Refining a minibinder against a bacterial acetyltransferase

The starting design was a 91-residue helical minibinder, modelled against ribosomal protein S18-alanine N-acetyltransferase from Sphingorhabdus sp. All structures and binding changes described here were computed predictions, with nothing measured at the bench.

Target sequence: MITICKGDARDIASIMPVMNSAFPAEFGEAWTANQCIGALAMSGCHLHIAKIESAVVGFSISRRTLDEEELLLIAVDSNSQNLSVGSQLLKSAVQDSFDNGVTKFFLEVRENNDAFRFYEKHGFEIVGIRPNYYRGADGVQFAARTMAKFSR

Starting design: SFLQRFLEEVFGTRDPEIVFDLLQRIARRVVGEDRDREFEEIVEEAKAEVEEFAREHGLSPEQTEALKRFVVETLNAIFGRRGKGKYKYRQ

Here is the predicted structure of the unmutated complex.
Amino acid sequence: MITICKGDARDIASIMPVMNSAFPAEFGEAWTANQCIGALAMSGCHLHIAKIESAVVGFSISRRTLDEEELLLIAVDSNSQNLSVGSQLLKSAVQDSFDNGVTKFFLEVRENNDAFRFYEKHGFEIVGIRPNYYRGADGVQFAARTMAKFSR
Amino acid sequence: SFLQRFLEEVFGTRDPEIVFDLLQRIARRVVGEDRDREFEEIVEEAKAEVEEFAREHGLSPEQTEALKRFVVETLNAIFGRRGKGKYKYRQ
């Protein structure tokens, strides 16, 4: 049984194995523990944690500013990716967001990332394209699809 | 707490709570009030805040550089992926 709960800085050590499992090597999108600490210390950032029994198997980090919230990271442990952990994390983060007055929950998906279908299945729609949004480890830039879900 | 121990390791034995005050100050002044600002502008303002904080609290040059690195890494995680493009598909 998957349990989703809100987290804070005390949980950073437990999410780091999932972070490093879910994202490409150090030249990519993974955050360091320092970056997680800094982000969670700044106002508006929210951490959700997925557990099976007592094991952390997934997390999400988002930033709420006024009536909008941006999903910054969502990650599922590589050994748990077929258990709907990502879906439950996303649904919980969006529900918490809308319950707190957010009207637009959005994210940026790299143009070459198959995660587009995952978000589309959850009711996200393309609302724009940002050229040169992502930088790879080699400095090459990629476009992003901006996807959003609206509370109205 | 883990956060307090981590800050002590990065900043030596100085009071970790003064670092929290800096992070809050940076969040309010540099990133929380203008979401369309260029990432490079945000970084330069944050570095200036760290310099002022370092003078106020008597930080060594080594401590000051470590704090700058920490703040820049944090800002890069949150804001460093933003490009200069505009929405082209929908409003």

The binder sat mainly on the target helix that includes A33 to A41. From its first helix, F2, L3 and F6 gathered around target I37, and from its second, A27 met target M42. Its fourth helix laid F70, T74, A77 and I78 across target W31, N34, Q35, G38, A39 and M42, while E73 made a backbone hydrogen bond to target Q35 and F79 leaned on target R63.

The first step was R81K, in the loop after the fourth helix, where the arginine had rested on target Y133. Predicted binding was stronger, and this variant became the running best. The lysine lay against target Y134, and as the binder shifted, its R35 formed a salt bridge with target E68 and its F70 reached target I37. The benefit may have come from this reseating as much as from the lysine itself.

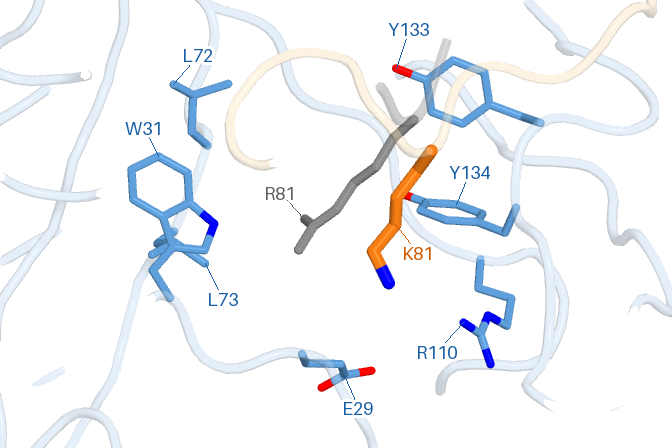
R81K, with the old side chain in gray, the new one in orange and target residues, including Y133 and Y134, in blue. In every panel, a dashed line is a polar contact in that particular model; the description keeps to bonds found in a majority of the models.

The next step combined L75M and Y87Q. In the fourth helix, L75 had only grazed target M42, while Y87, in the binder's tail, had lain against target R130. Predicted binding was much weaker, and both were discarded. M75 found no stable partner, Q87 made a backbone hydrogen bond to target N113, and in the altered pose binder R35 lost target E68 and F106. Losing that salt bridge may have mattered, though the step could not show which substitution was responsible.

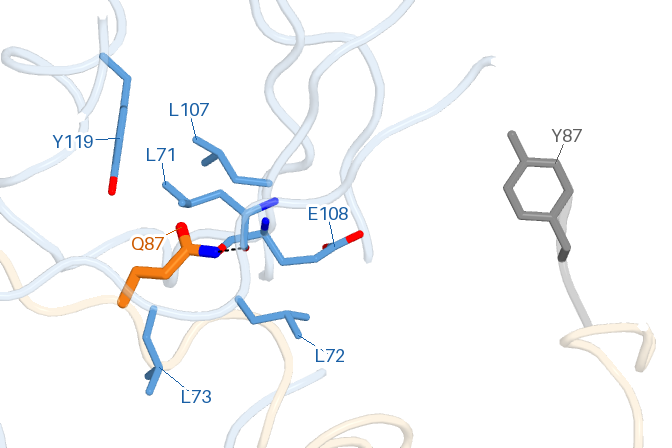
Y87Q, with the old binder laid onto the new pose, near target L72, E108 and Y119.

A27L and N76S followed. A27 had sat against target M42, and N76, in the fourth helix, had brushed target Q35. The pair was expected to hurt and was not kept. L27 still met M42, S76 had no lasting contact, and the binder moved. Leucine may have been too bulky for the space, or serine may have made its helix less stable.

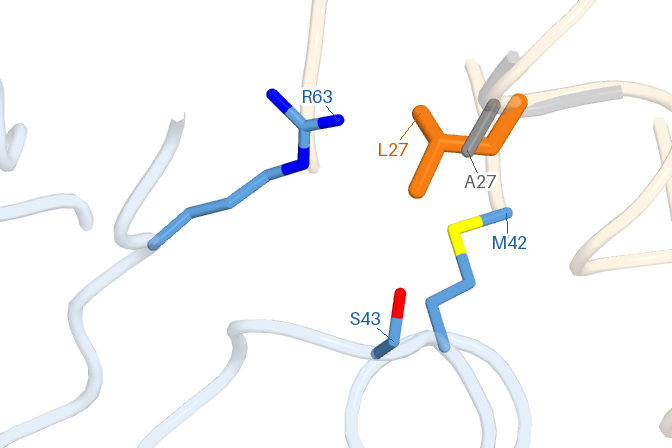
A27L beside target M42, S43 and R63.

Then came R35Y with E73H. Binder R35, in a loop, had paired with target E68 and lain on F106, close to the positively charged K104 and R130. E73 had made the backbone hydrogen bond to target Q35. Predicted binding fell sharply, leaving the running best unchanged. The variant could not be placed on the target with confidence, so its contacts could not be read, but removal of the charge pair was a plausible cause.

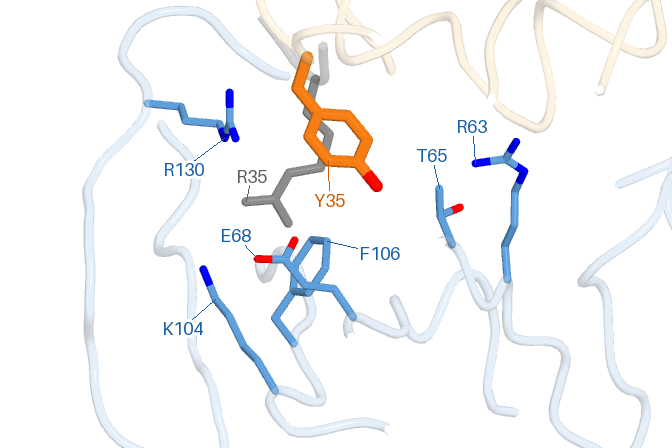
R35Y among target E68, K104, F106 and R130.

R35F changed the same arginine alone, replacing the partner of target E68 and F106 with a neutral ring. It was expected to hurt greatly and was dropped. The binder shifted, and F35 held no steady contact. An aromatic ring might seem a good match for target F106, but this position apparently depended more on a positive charge facing E68.

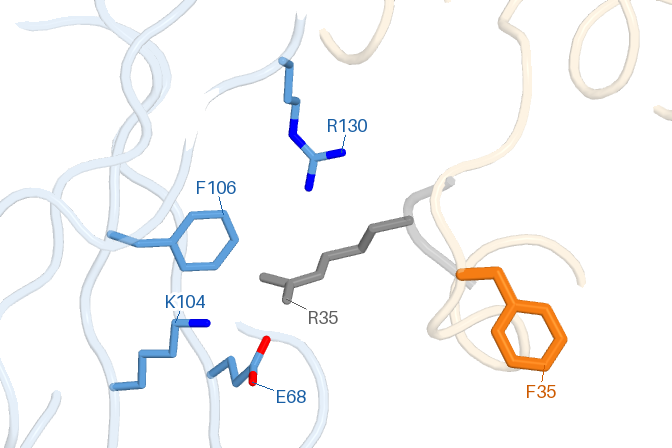
R35F near target E68, K104, F106 and R130.

E33L, R35I and I78Q were made together. Loop residue E33 had rested on target L66, R35 had bridged to target E68, and I78 had nestled against target A39 and L72. Predicted binding was far weaker, and none was retained. No reliable pose emerged. Loss of the arginine could have sufficed, judging from R35F, although a polar glutamine in a hydrophobic contact may have added to the cost.

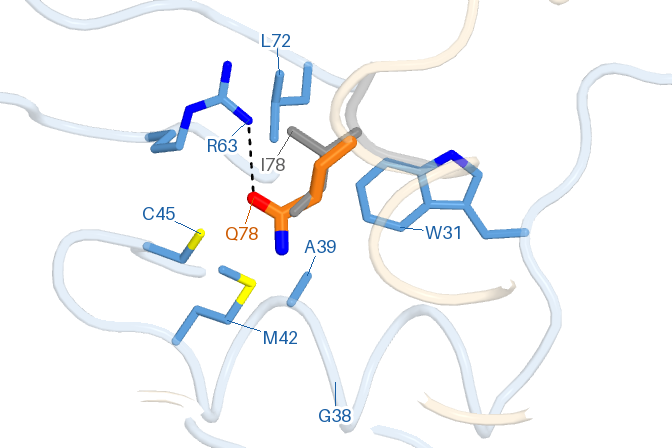
I78Q among target residues including W31, A39, M42 and L72.

F11Y added a hydroxyl to a first-helix residue that had no consistent contact with the target. Predicted binding weakened, so the phenylalanine stayed. Y11 did not engage the target either, but the pose changed: binder F6 and F70 both lost target N34, while T74 gained target M42. The hydroxyl perhaps acted indirectly, by disturbing how the binder's helices fitted together.

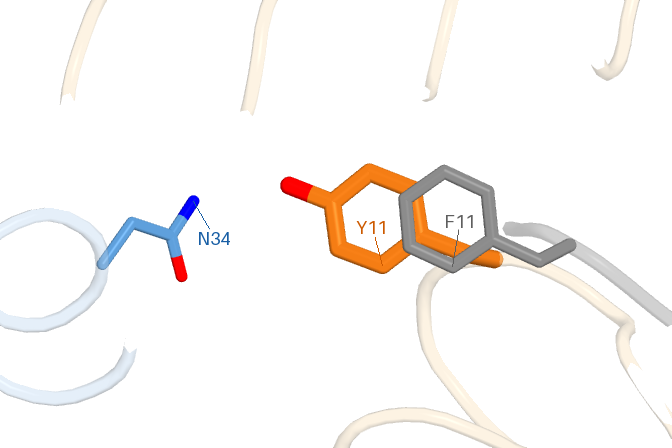
F11Y with target N34.

The following step paired L23M with K88R. In the second helix, L23 had only skimmed target G38, A41 and M42, and in the tail, K88 had shared a backbone-to-backbone hydrogen bond with target I129. The pair was expected to help, and both entered the running best. In a shifted pose, M23 settled against target A41 and M42, and R88 lay on target A22 and F23. The longer, flexible methionine plausibly closed a gap, though neither substitution was tested alone.

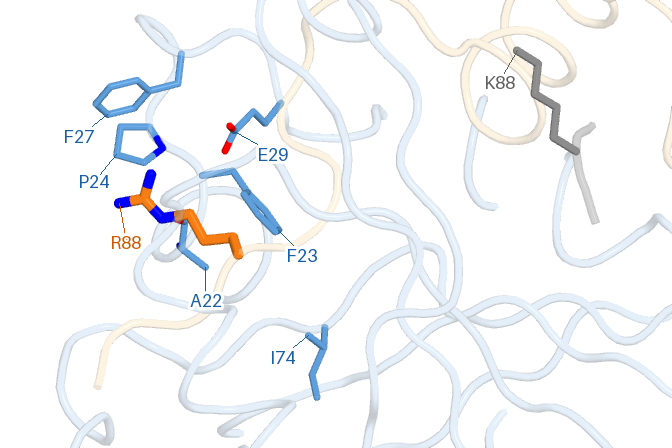
K88R, with the old binder laid onto the new pose, near target A22, F23 and P24.

F20W, F79H and R88A came next. F20, in the second helix, had touched target A41, F79 had leaned on target R63, and R88 had covered target A22 and F23. Predicted binding was weaker, and the set was rejected. W20 kept its contact and H79 hydrogen-bonded to R63, but A88 had no stable partner, and binder E33 left target L66 as the pose moved. The new hydrogen bond seemingly did not repay the lost packing.

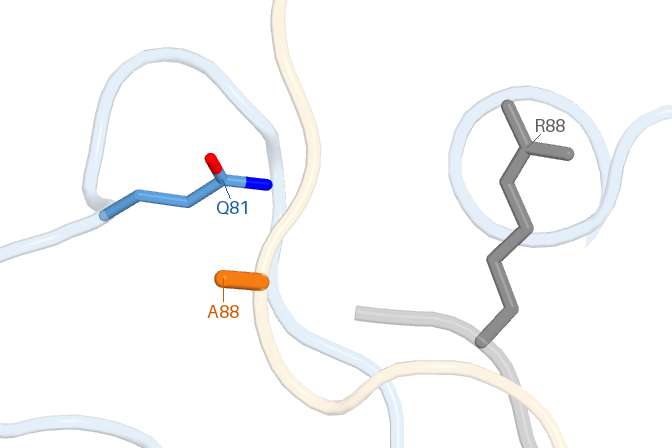
R88A, with the old binder laid onto the new pose, and target Q81.

T74I altered the middle of the fourth helix, where the threonine had sat directly on target G38. It was expected to hurt badly and was not adopted. The prediction gave no trustworthy placement of the binder. Because glycine has no side chain, helices can approach it very closely, and the larger isoleucine probably did not fit that narrow space.

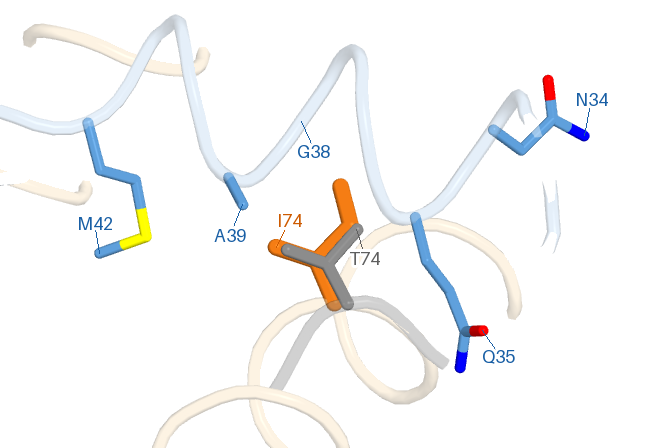
T74I facing target Q35, G38, A39 and M42.

L75F changed the adjacent leucine, which had been in only light contact with target M42. Predicted binding was much weaker, and leucine remained. F75 did press against M42, as binder F79 now did too, so the contacts did not explain the loss. The ring may have strained the binder's own packing, which would also fit the poor result of the earlier variant containing L75M.

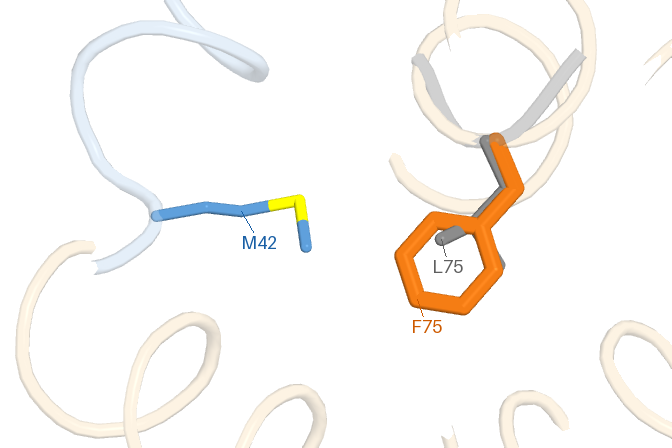
L75F beside target M42.

K86E reversed a charge in the tail, where the lysine had brushed target L72 and L73. Predicted binding was essentially unchanged, and the running best stood. E86 made no persistent contact, and binder F2 lost target I12 as the pose adjusted. The lysine had presumably contributed little.

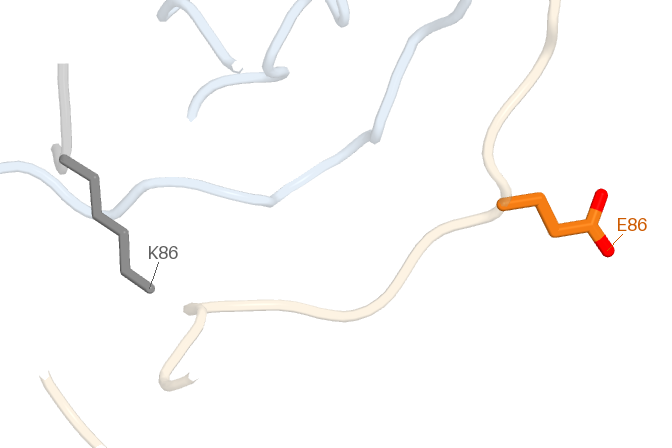
K86E, with the old binder laid onto the new pose and no target residue near enough to draw.

R35K and T74V were then tried together, replacing the arginine paired with target E68 and the threonine over target G38. The combination was expected to hurt and was set aside. K35 preserved the salt bridge, and V74 touched target G38 and A39. The binder shifted, its K86 gaining a salt bridge to target E70 and its F70 losing target I37. Keeping the charge at one position and the size at the other may explain why the loss was milder than with R35F or T74I.

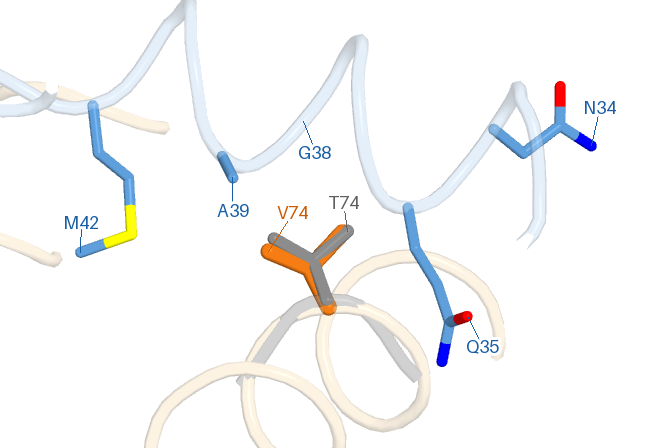
T74V facing target Q35, G38, A39 and M42.

Q24N shortened a second-helix side chain that had made only glancing contact with target A41 and S43. Predicted binding strengthened, and the substitution was carried forward. N24 fitted against S43 and hydrogen-bonded to its backbone. With one methylene fewer, the amide was probably better placed to meet this target loop.

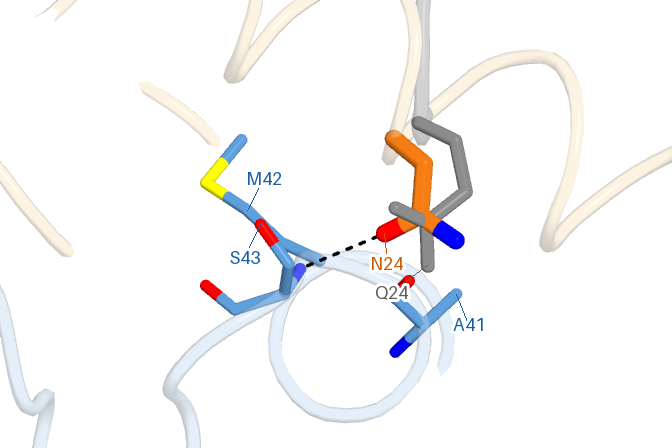
Q24N beside target A41, M42 and S43.

Another step joined F20Y to A77L. F20 had rested on target A41, and A77 on target W31 and Q35. Weaker predicted binding meant that neither was kept. Both new residues retained those partners and binder L3 gained target I37, but E73 lost its hydrogen bond to target Q35, M23 lost target G38, and F70 lost target N34. Leucine may have wedged the fourth helix outward, though the tyrosine could have shared the blame.

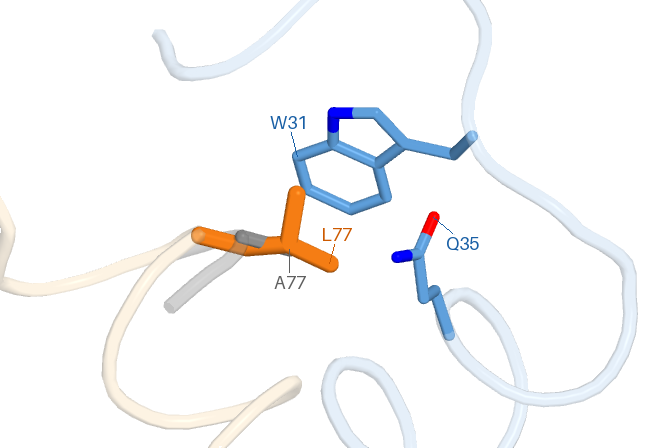
A77L against target W31 and Q35.

F2Y, V19L and I42M were introduced at once. F2 had touched target I12, A13 and A33, and V19, in the second helix, had grazed target I37 and A41. Binder I42, in the third helix, had no regular target contact. Together they were expected to help, and all three joined the running best. In the adjusted pose, Y2 kept the same partners, L19 lay firmly on A41, and the binder's M42 stayed off the interface. Leucine's longer reach was one possible reason, but its effect was not isolated.

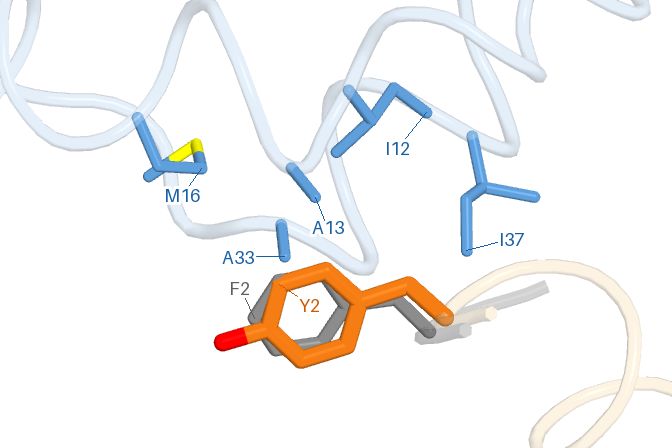
F2Y among target I12, A13, M16, A33 and I37.

E73D shortened the fourth-helix residue that had made the backbone hydrogen bond to target Q35. Predicted binding stayed about level, so the glutamate was retained. With a shift in pose, D73 kept that bond and added further hydrogen bonding and packing with Q35. Aspartate's lower preference for helices may have offset these gains.

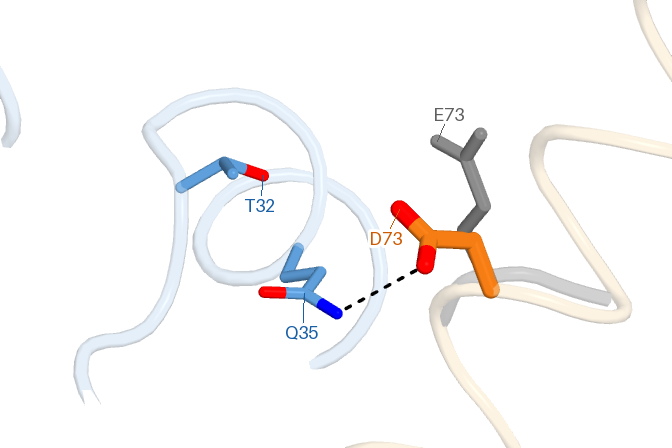
E73D beside target T32 and Q35.

The best design overall carried F2Y, V19L, L23M, Q24N, I42M, R81K and K88R. Its predicted binding was far stronger than that of the starting design, and its interface was modelled with confidence.

Final design: SYLQRFLEEVFGTRDPEILFDLMNRIARRVVGEDRDREFEEMVEEAKAEVEEFAREHGLSPEQTEALKRFVVETLNAIFGKRGKGKYRYRQ

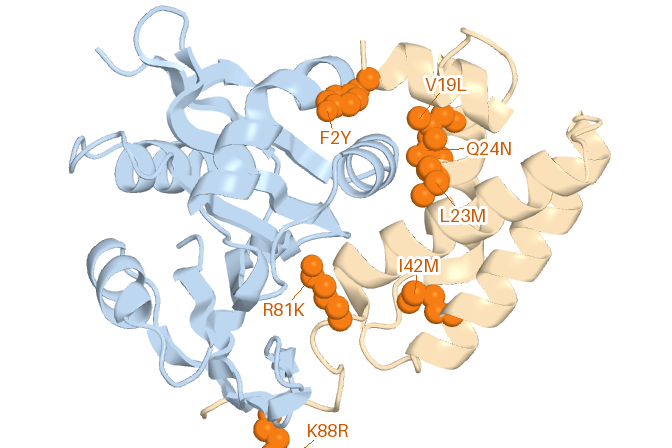
The whole final complex, with the target in pale blue, the binder in pale orange and side chains that differ from the start as orange spheres.

For this target, the predictions favored a close, largely hydrophobic fit around the helix bearing I37, G38 and A41. Binder Y2, F6 and F70 supplied aromatic rings toward target I12 and I37, while L19, F20 and M23 covered target A41, and I78 met target A39 and L72. Small side chains were preferred where the proteins came close, most clearly at binder T74 and, less certainly, at A27 and A77.

Around this patch, the predictions favored a positive charge at binder position 35, with arginine facing target E68, a short amide at 24 for the backbone of target S43, and lysine at 81, which ended beside target G28 and E29. Tail contacts looked less dependable, since those first made by R88 were absent from the final interface. The changes to avoid were removing the charge at 35, enlarging 74, placing a ring at 75 and adding a hydroxyl at 11. Extra contacts alone were no assurance of stronger predicted binding.